The target was a nucleotidyl transferase AbiEii/AbiGii toxin family protein from Bacilli.

Target sequence: MLVYEKIRASCQQIEDYKLVGNKTRARDLYDIYKILTNPKQAHLREAVLAQDNFYILENIFKAKDVPLELMLKLDSKESDLAEDYKTKVIPQITSSETEDFDYIFFYNKDLFEKLFEEYQNYKQEE

Starting antibody Fv, numbered sequentially along each chain: VH: QVQLVQSGAEVKKPGASVKVSCKASGYTFTKYAIHWVRQAPGQGLEWMGYIRPYNGNTKYNEKFKGKATMTSDTSASTAYMELSSLRSDDTAVYYCARNDYSTVSGLDYWGQGTTVTVSS VL: DIVMTQSPSTLSASVGDRVTITCKASQSIDLHLAWYQQKPGKAPKLLISDITNRASGVPSRFSGSGSGTEFTLTISSLQPDDFATYFCQQGGNGIVTFGQGTKLEIK

Predicted complex (target, then binder):
């Protein structure tokens, strides 16, 4: 599931902030936003939040040794992500494709928090 | 029961300031942006800007930069919009409205409006 | 700056009519199109978000369509309660722009 790969990559940046030369990458948040808000793909957000898919979510996070709890820590990178969006993402897209970073960031923050909440419910039922 | 309740009507003289409040209830105040929109008598809707209460970030319509100041008080679940150096053409109804981040567009709940009249 | 232009400015119609209101953007916009209904002395009411999604409680006779630069609001069978002013709105790059409005009047 492509969206889960991008969520994991966004979380991996949080842990990788300690590495010299490691860079925060806002492109994945932009892509998640565009994928999940495309009206031709209205069922994808439901599928992302569906417990039936969480074995895929677990496997994707485990494959890179990324803790799922990092979905709750996106705020710690807000300023770095804002700068990366301005300098790296905006130059790669047209003005009509441009979204306010604040809107993209809080869309993803809400999504990550809901996903982790649903994941905790899934683990309790297991 | 999401509700946005605005402060009452104001009558001001040119050069004065006005501060309109918007008290939110029925939802988690910090999860949604609050937009401000004005409507002069007989005119259309004019977007002024927004504030995000979570972090205090604002975005203003260029027309209102230096004129409007948007703030919030998260402990009171209240957003504020202050207009300075009022002129007669600032006479309008001022609305606050909520933006739901689970949709890409749309102001889903609106306050009742605050009439500001600027007269000499 | 994206300019939203509505047509017509005023529309006269009878109960039971099918009416269409058009909103044109000065440049291509993505999903960021909403429609509002406003009655005199009242706040606007959200009808349609994301081009096509009816807000909760909005009757099915209201529908939205379009892409790129041209968008429509359709009322399939006009009711007495539908006589109002309608606004389109875009908000993509964090900046919100409203169309100038369309007043729908009883014939």
């Amino acid at each position: 599931m492509l969206v889960y790969e991008k969520i994991r990559a966004s979380c991996q940046q949080i842990e990788d902030y300690k590495l010299v030369g490691n860079k925060t990458r806002a492109r994945d948040l932009y892509d998640i936003y565009k994928i999940l808000t495309n009206p031709k793909q209205a069922h994808l957000r439901e599928a992302v939040l569906a417990q039936d898919n969480f074995y895929i979510l677990e496997n994707i996070f485990k494959a890179k040794d990324v803790p799922l709890e990092l979905m709750l820590k996106l705020d710690s990178k807000e300023s770095d992500l804002a700068e990366d969006y301005k300098t790296k993402v905006i130059p790669q897209i047209t003005s009509s494709e441009t979204e306010d970073f604040d809107y993209i960031f809080f869309y993803n923050k809400d999504l990550f928090e809901k996903l982790f909440e649903e994941y905790q419910n899934y683990k309790q039922e297991e | 029961q999401v509700q946005l309740v605005q402060s009452g009507a104001e009558v001001k003289k040119p050069g004065a300031s006005v501060k309109v409040s918007c008290k939110a209830s029925g939802y988690t105040f910090t999860k949604y942006a609050i937009h401000w929109v004005r409507q002069a008598p007989g005119q259309g809707l004019e977007w002024m800007g927004y504030i995000r209460p979570y972090n205090g970030n604002t975005k203003y319509n260029e027309k209102f930069k230096g004129k409007a100041t948007m703030t919030s008080d998260t402990s009171a679940s209240t957003a504020y919009m202050e207009l300075s150096s009022l002129r007669s053409d600032d006479t309008a109804v001022y609305y606050c409205a909520r933006n739901d981040y689970s949709t890409v567009s749309g102001l889903d709940y609106w306050g009742q409006g605050t009439t500001v009249t600027v007269s000499s | 700056d994206i300019v939203m232009t509505q047509s017509p400015s005023t529309l006269s119609a009878s109960v039971g009519d099918r009416v269409t209101i058009t909103c044109k953007a000065s440049q291509s916009i993505d999903l960021h199109l909403a429609w509002y209904q406003q009655k005199p002395g009242k706040a606007p009411k959200l009808l349609i978000s994301d081009i096509t999604n009816r807000a909760s409680g909005v009757p099915s006779r209201f529908s939205g369509s379009g892409s790129g630069t041209e968008f429509t609001l359709t009322i399939s069978s006009l009711q007495p309660d539908d006589f109002a002013t309608y606004f389109c709105q875009q908000g993509g790059n964090g900046i919100v722009t409203f169309g100038q409005g369309t007043k729908l009047e009883i014939k």

All structures and binding effects described here were computed, and none was measured.

Round 1 tested VH p.Tyr50Thr in CDR-H2, where the tyrosine hydrogen-bonded to target Asp100. Predicted affinity was about the same, and the starting design remained the baseline. The shorter threonine made no lasting contact, and VH Lys59 lost its salt bridge to target Asp100. A new salt bridge between VH Lys31 and target Glu113 may have compensated.

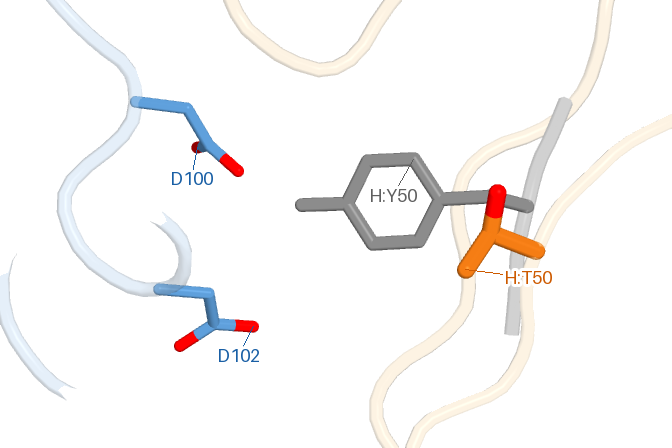
VH p.Tyr50Thr, with the old side chain in gray, the new one in orange, and target Asp100 and Asp102 in blue. Only one of the repeated predictions is pictured each time, with dashes for its possible hydrogen bonds; the text goes by what most predictions agree on, which may be fewer bonds.

In round 2, VH p.Tyr50Phe/p.Asn57His changed two CDR-H2 residues that hydrogen-bonded to target Asp100 and Asp102, respectively. The modelled interaction was essentially unchanged, so the baseline stayed. Lacking a hydroxyl, VH Phe50 only grazed Asp100, while VH His57 kept the bond to Asp102. The bond from VH position 50 again appeared dispensable.

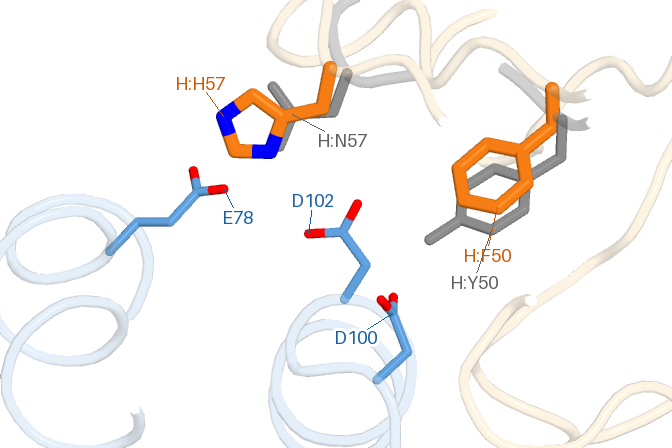
VH p.Tyr50Phe/p.Asn57His with target Glu78, Asp100 and Asp102.

Round 3 introduced VH p.Arg52Asn. This CDR-H2 arginine formed a salt bridge with target Asp102 and lay against both that residue and target Phe106. The variant was a better predicted binder and became the baseline. Asparagine kept both packing contacts and hydrogen-bonded to Asp102, as VH Asn55 now did too. Target Tyr103 gained packing from VH Tyr50 and a hydrogen bond from VH Asn99. The compact side chain probably let its neighbours settle against the helix, outweighing the lost salt bridge.

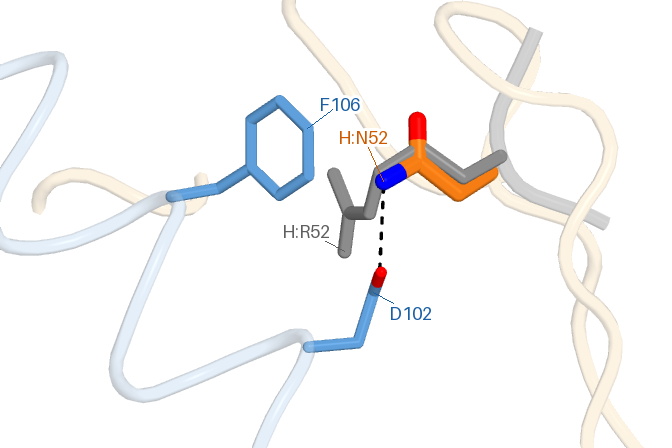
VH p.Arg52Asn beside target Asp102 and Phe106.

Round 4 combined VH p.Thr103Glu/VL p.His32Leu. The CDR-H3 threonine had no persistent contact in the baseline, and the CDR-L1 histidine rested on target Thr37. Predicted affinity was far lower, and the pair was dropped. No reliable pose emerged to explain why. Added negative charge near an acidic surface or loss of the polar histidine ring could have been responsible.

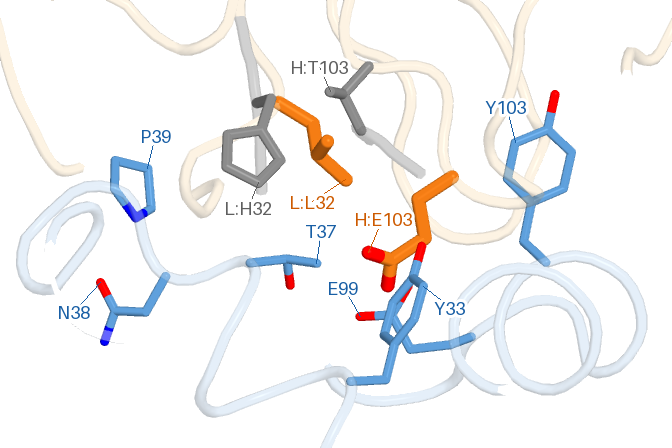
VH p.Thr103Glu/VL p.His32Leu laid onto the baseline pose, with target residues including Tyr33, Thr37, Glu99 and Tyr103.

The replacement in round 5 was VH p.Asn52Asp, at the asparagine that hydrogen-bonded to target Asp102 and packed against it and target Phe106. The modelled interaction became much weaker, and asparagine was retained. The complex could not be modelled with confidence. Because the two side chains are nearly the same size, the likely cause was chemical: aspartate removed a hydrogen-bond donor and set a negative charge beside Asp102.

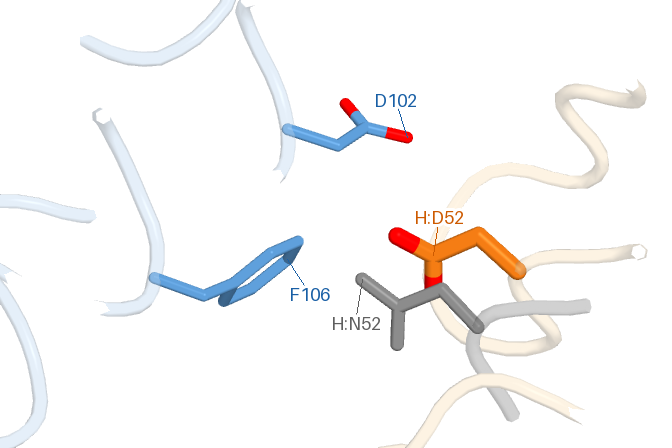
VH p.Asn52Asp with target Asp102 and Phe106.

Round 6 tested VH p.Tyr50Asn/VL p.Asn93Asp. The tyrosine hydrogen-bonded to target Asp100 and lay against it and target Tyr103, while the CDR-L3 asparagine shared a backbone-to-backbone hydrogen bond with Asp100. This was a poorer predicted binder and was not kept. VH Asn50 had no stable contact, VL Asp93 only brushed Asp100, and VH His35 lost a hydrogen bond to target Tyr103. Lost aromatic packing and repulsion between aspartates were both plausible causes, although a small residue at VH position 50 had been tolerated in the starting design.

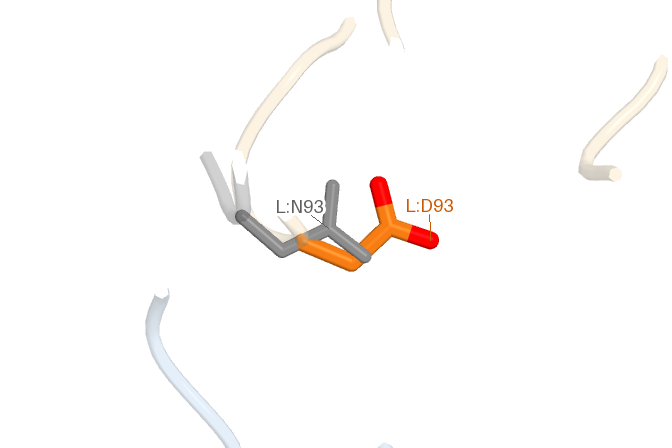
VL p.Asn93Asp, with the baseline binder laid onto the new pose and no target residue near enough to be drawn.

In round 7, VH p.Asn55Tyr replaced a CDR-H2 residue that hydrogen-bonded to target Glu78 and Asp102 and touched target Phe106. Predicted affinity was much lower, leaving the baseline in place. There was no dependable pose to inspect, but a bulky ring probably could not fit where the small amide had linked two carboxylates.

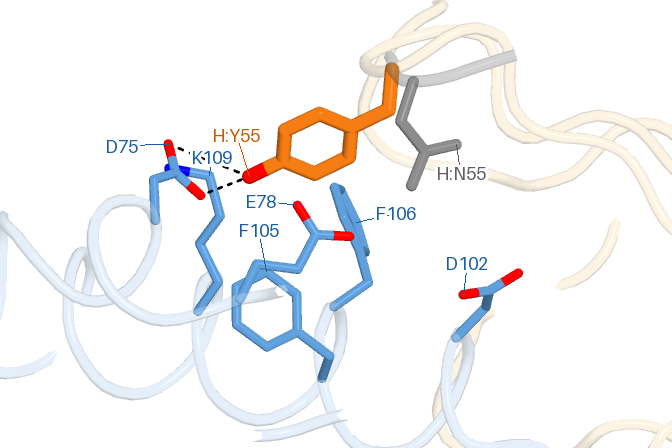
VH p.Asn55Tyr among target Asp75, Glu78, Asp102, Phe105, Phe106 and Lys109.

Round 8 applied VH p.Lys31Ala/VL p.Asp30Ala in CDR-H1 and CDR-L1. The old residues made only glancing contact with target Asp110 and Lys34, respectively. The modelled interaction got weaker, and neither replacement was carried forward. VH Ala31 had no regular partner, VL Ala30 skimmed target Pro39, and VH Asn52 stopped packing against target Asp102. These small changes did not clearly explain the result, though the lysine may have supplied longer-range attraction to the acidic helix.

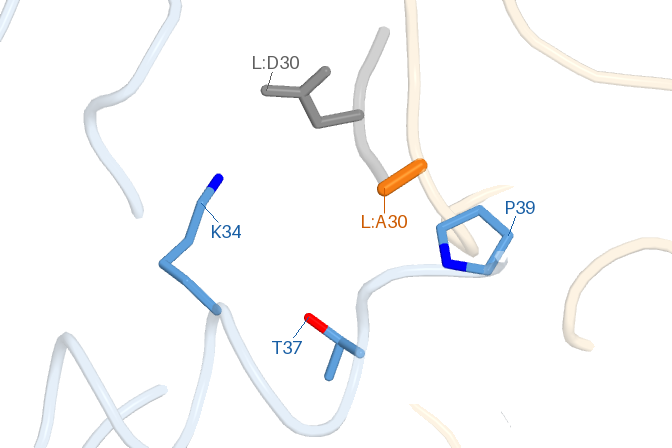
VL p.Asp30Ala near target Lys34, Thr37 and Pro39.

Round 9 examined VH p.Val104Thr/VL p.Gly94Ser. The CDR-H3 valine sat against target Tyr33 and Thr37, and the CDR-L3 glycine lightly touched target Asp100 and Tyr103. Predicted affinity hardly moved, and the baseline was unchanged. Threonine kept only the Thr37 contact, while serine packed against Asp100 and hydrogen-bonded to its backbone. The loss and the gain may have cancelled.

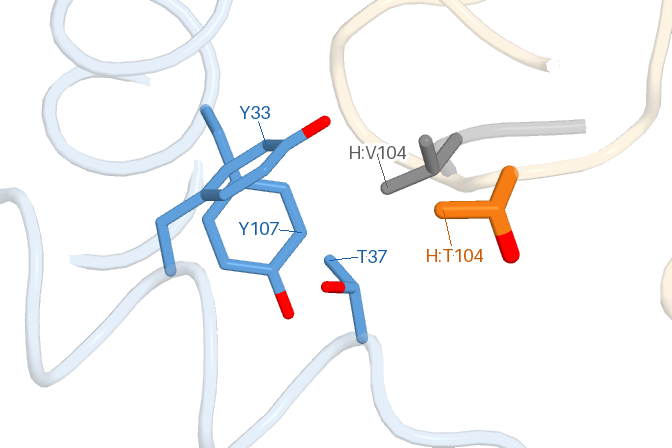
VH p.Val104Thr with target Tyr33, Thr37 and Tyr107.

In round 10, the replacements were VH p.Asn57Arg/p.Asn99Ile. VH Asn57 hydrogen-bonded to target Asp102, and VH Asn99, in CDR-H3, both hydrogen-bonded to and packed against target Tyr103. The result was a poorer predicted binder, which was set aside. Arginine formed salt bridges with target Glu78 and Asp102, but VH Asn55 lost its bond to Asp102, and isoleucine kept only the packing with Tyr103. The long arginine may have disturbed the asparagine network, or the branched isoleucine may have fitted poorly.

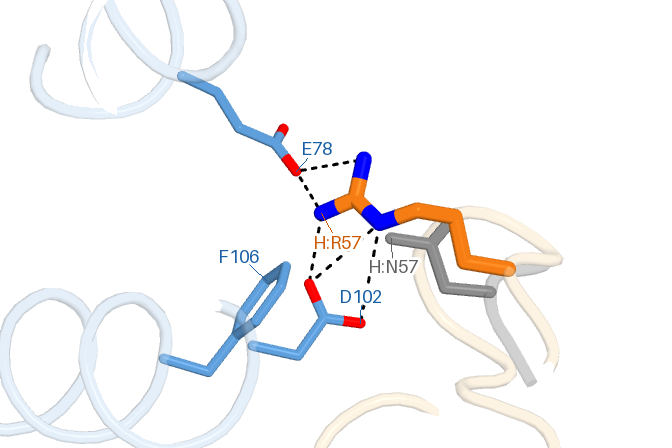
VH p.Asn57Arg with target Glu78, Asp102 and Phe106.

Round 11 tested VH p.Tyr50Thr/p.Tyr101Asn. VH Tyr50 contacted target Asp100 and Tyr103, while VH Tyr101, in CDR-H3, hydrogen-bonded to target Asp102 and lay against target Tyr103 and Phe106. The modelled interaction became far weaker, and the baseline stood. The variant had no trustworthy pose. Since VH p.Tyr50Thr alone had been neutral in the starting design, losing the ring at VH position 101 was the likelier cause, though the two losses may have compounded.

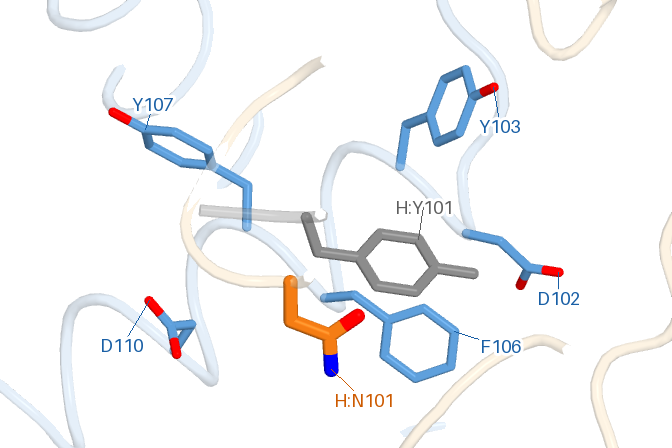
VH p.Tyr101Asn with target Asp102, Tyr103, Phe106, Tyr107 and Asp110.

Round 12 reversed a charge with VL p.Asp30Arg, where the aspartate had just reached target Lys34. The variant was a comparable predicted binder and was not adopted. Arginine placed a positive charge near that lysine with no evident cost, suggesting a peripheral site where solvent screened the charges.

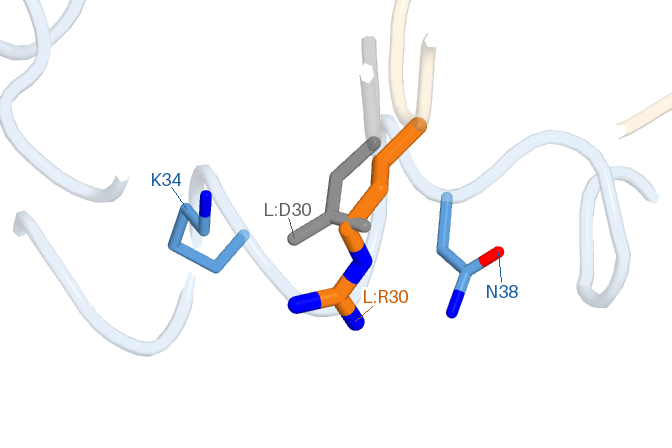
VL p.Asp30Arg near target Lys34 and Asn38.

Round 13 paired VH p.Tyr101Phe/VL p.Asn93Tyr. The old tyrosine hydrogen-bonded to target Asp102 and packed with target Tyr103 and Phe106, and the asparagine's backbone bonded to that of target Asp100. Predicted affinity was higher, and both replacements entered the baseline. VH Phe101 lost the hydrogen bond but packed against all three of the tyrosine's partners. VL Tyr93 lay against target Tyr103 and used its backbone to bond to that residue and target Glu99, while VL Ile2 gained contact with target Ser96. The ring at VH position 101 thus seemed to matter more than its hydroxyl, although the gain could not be assigned to either replacement.

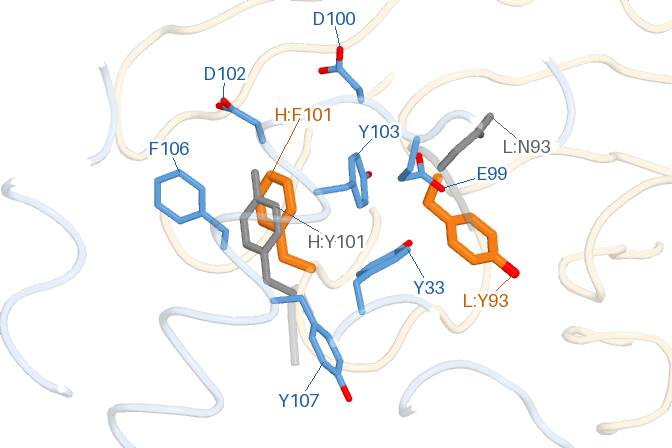
VH p.Tyr101Phe/VL p.Asn93Tyr with target residues including Glu99, Asp100, Asp102, Tyr103 and Phe106.

In round 14, VH p.Asn99Phe/VL p.Tyr93Lys changed two residues that each packed against and hydrogen-bonded to target Tyr103, with the VL backbone also bonding to target Glu99. The modelled interaction got stronger, making this the new baseline. VH Phe99 rested against Tyr103. VL Lys93 kept the backbone bond to Glu99, hydrogen-bonded to the backbone of target Ser95 and touched target Ser96. VH Lys31 also gained a salt bridge to target Glu113. An aromatic ring may have suited Tyr103 better than the isoleucine of round 10, and lysine may have suited the nearby acidic loop, but neither was tested alone.

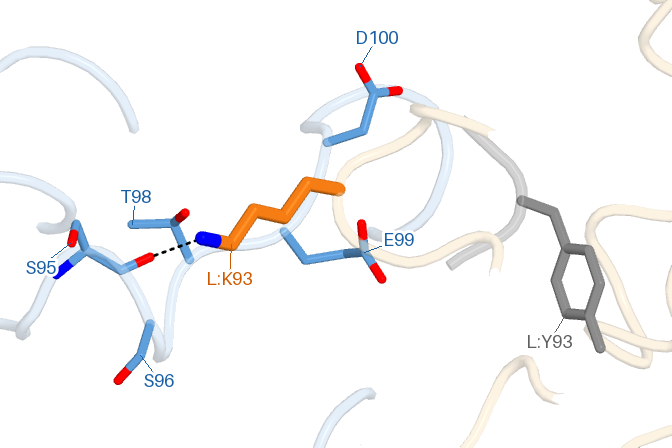
VL p.Tyr93Lys, with the preceding binder laid onto the new pose, beside target Ser95, Ser96, Thr98, Glu99 and Asp100.

Round 15 tested VH p.Tyr50Ile/p.Phe101Asp. The tyrosine hydrogen-bonded to target Asp100 and touched target Tyr103, and the phenylalanine covered target Asp102, Tyr103 and Phe106. This was a far poorer predicted binder and was discarded. It could not be placed reliably on the target. Exchanging a ring for a carboxylate beside Asp102 probably cost packing and added repulsion, though the isoleucine may also have contributed.

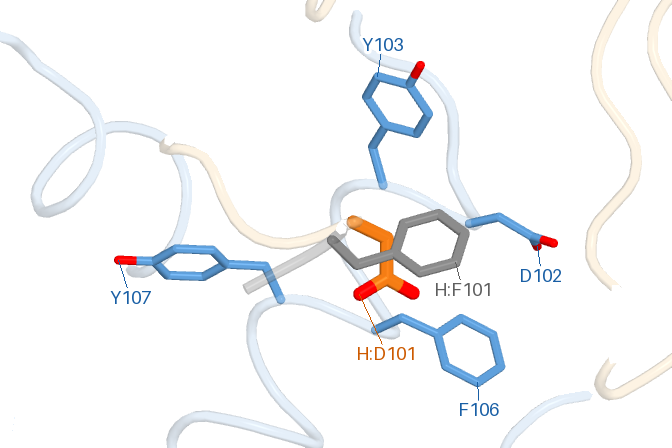
VH p.Phe101Asp laid onto the baseline pose, with target Asp102, Tyr103, Phe106 and Tyr107.

The best design was the baseline from round 14, whose predicted affinity was far higher than that of the start. It differed from the start by VH p.Arg52Asn/p.Asn99Phe/p.Tyr101Phe and VL p.Asn93Lys, and its interface was modelled with confidence.

Final sequence: VH: QVQLVQSGAEVKKPGASVKVSCKASGYTFTKYAIHWVRQAPGQGLEWMGYINPYNGNTKYNEKFKGKATMTSDTSASTAYMELSSLRSDDTAVYYCARFDFSTVSGLDYWGQGTTVTVSS VL: DIVMTQSPSTLSASVGDRVTITCKASQSIDLHLAWYQQKPGKAPKLLISDITNRASGVPSRFSGSGSGTEFTLTISSLQPDDFATYFCQQGGKGIVTFGQGTKLEIK

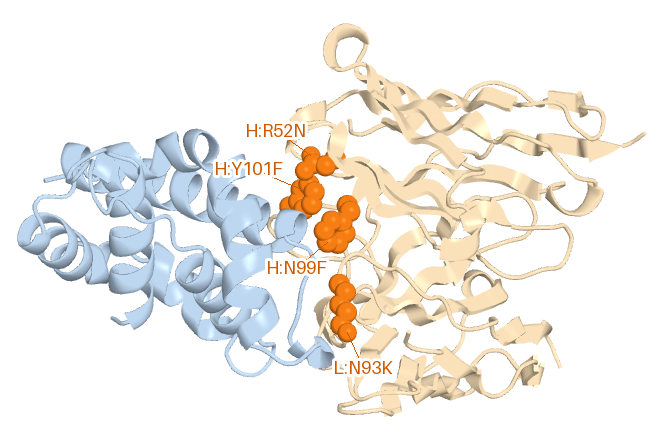
The whole final complex, with the target in pale blue, the binder in pale orange and the side chains that differ from the start as orange spheres.

Overall, the predictions favored compact, neutral hydrogen-bond donors facing target Glu78 and Asp102: asparagine at VH positions 52 and 55, and asparagine or histidine at 57. They favored aromatic rings at VH positions 99 and 101, both against target Tyr103 and the latter also against target Phe106. Around this core, the best design had VL Lys93 reaching target Ser95 and Ser96, and VH Lys31 paired with target Glu113, although the evidence for these lysines and the two rings came from paired replacements. VH positions 50 and 104 and VL positions 30 and 94 tolerated some change.

The predictions argued against a bulky ring at VH position 55 and against losing the ring at VH position 101. Every variant that introduced an acidic residue against this largely acidic site was a poorer predicted binder. Positive charge was not enough in itself, however: designs with arginine at VH position 52 or 57 formed salt bridges yet had lower predicted affinity than the asparagine-bearing designs they were compared with.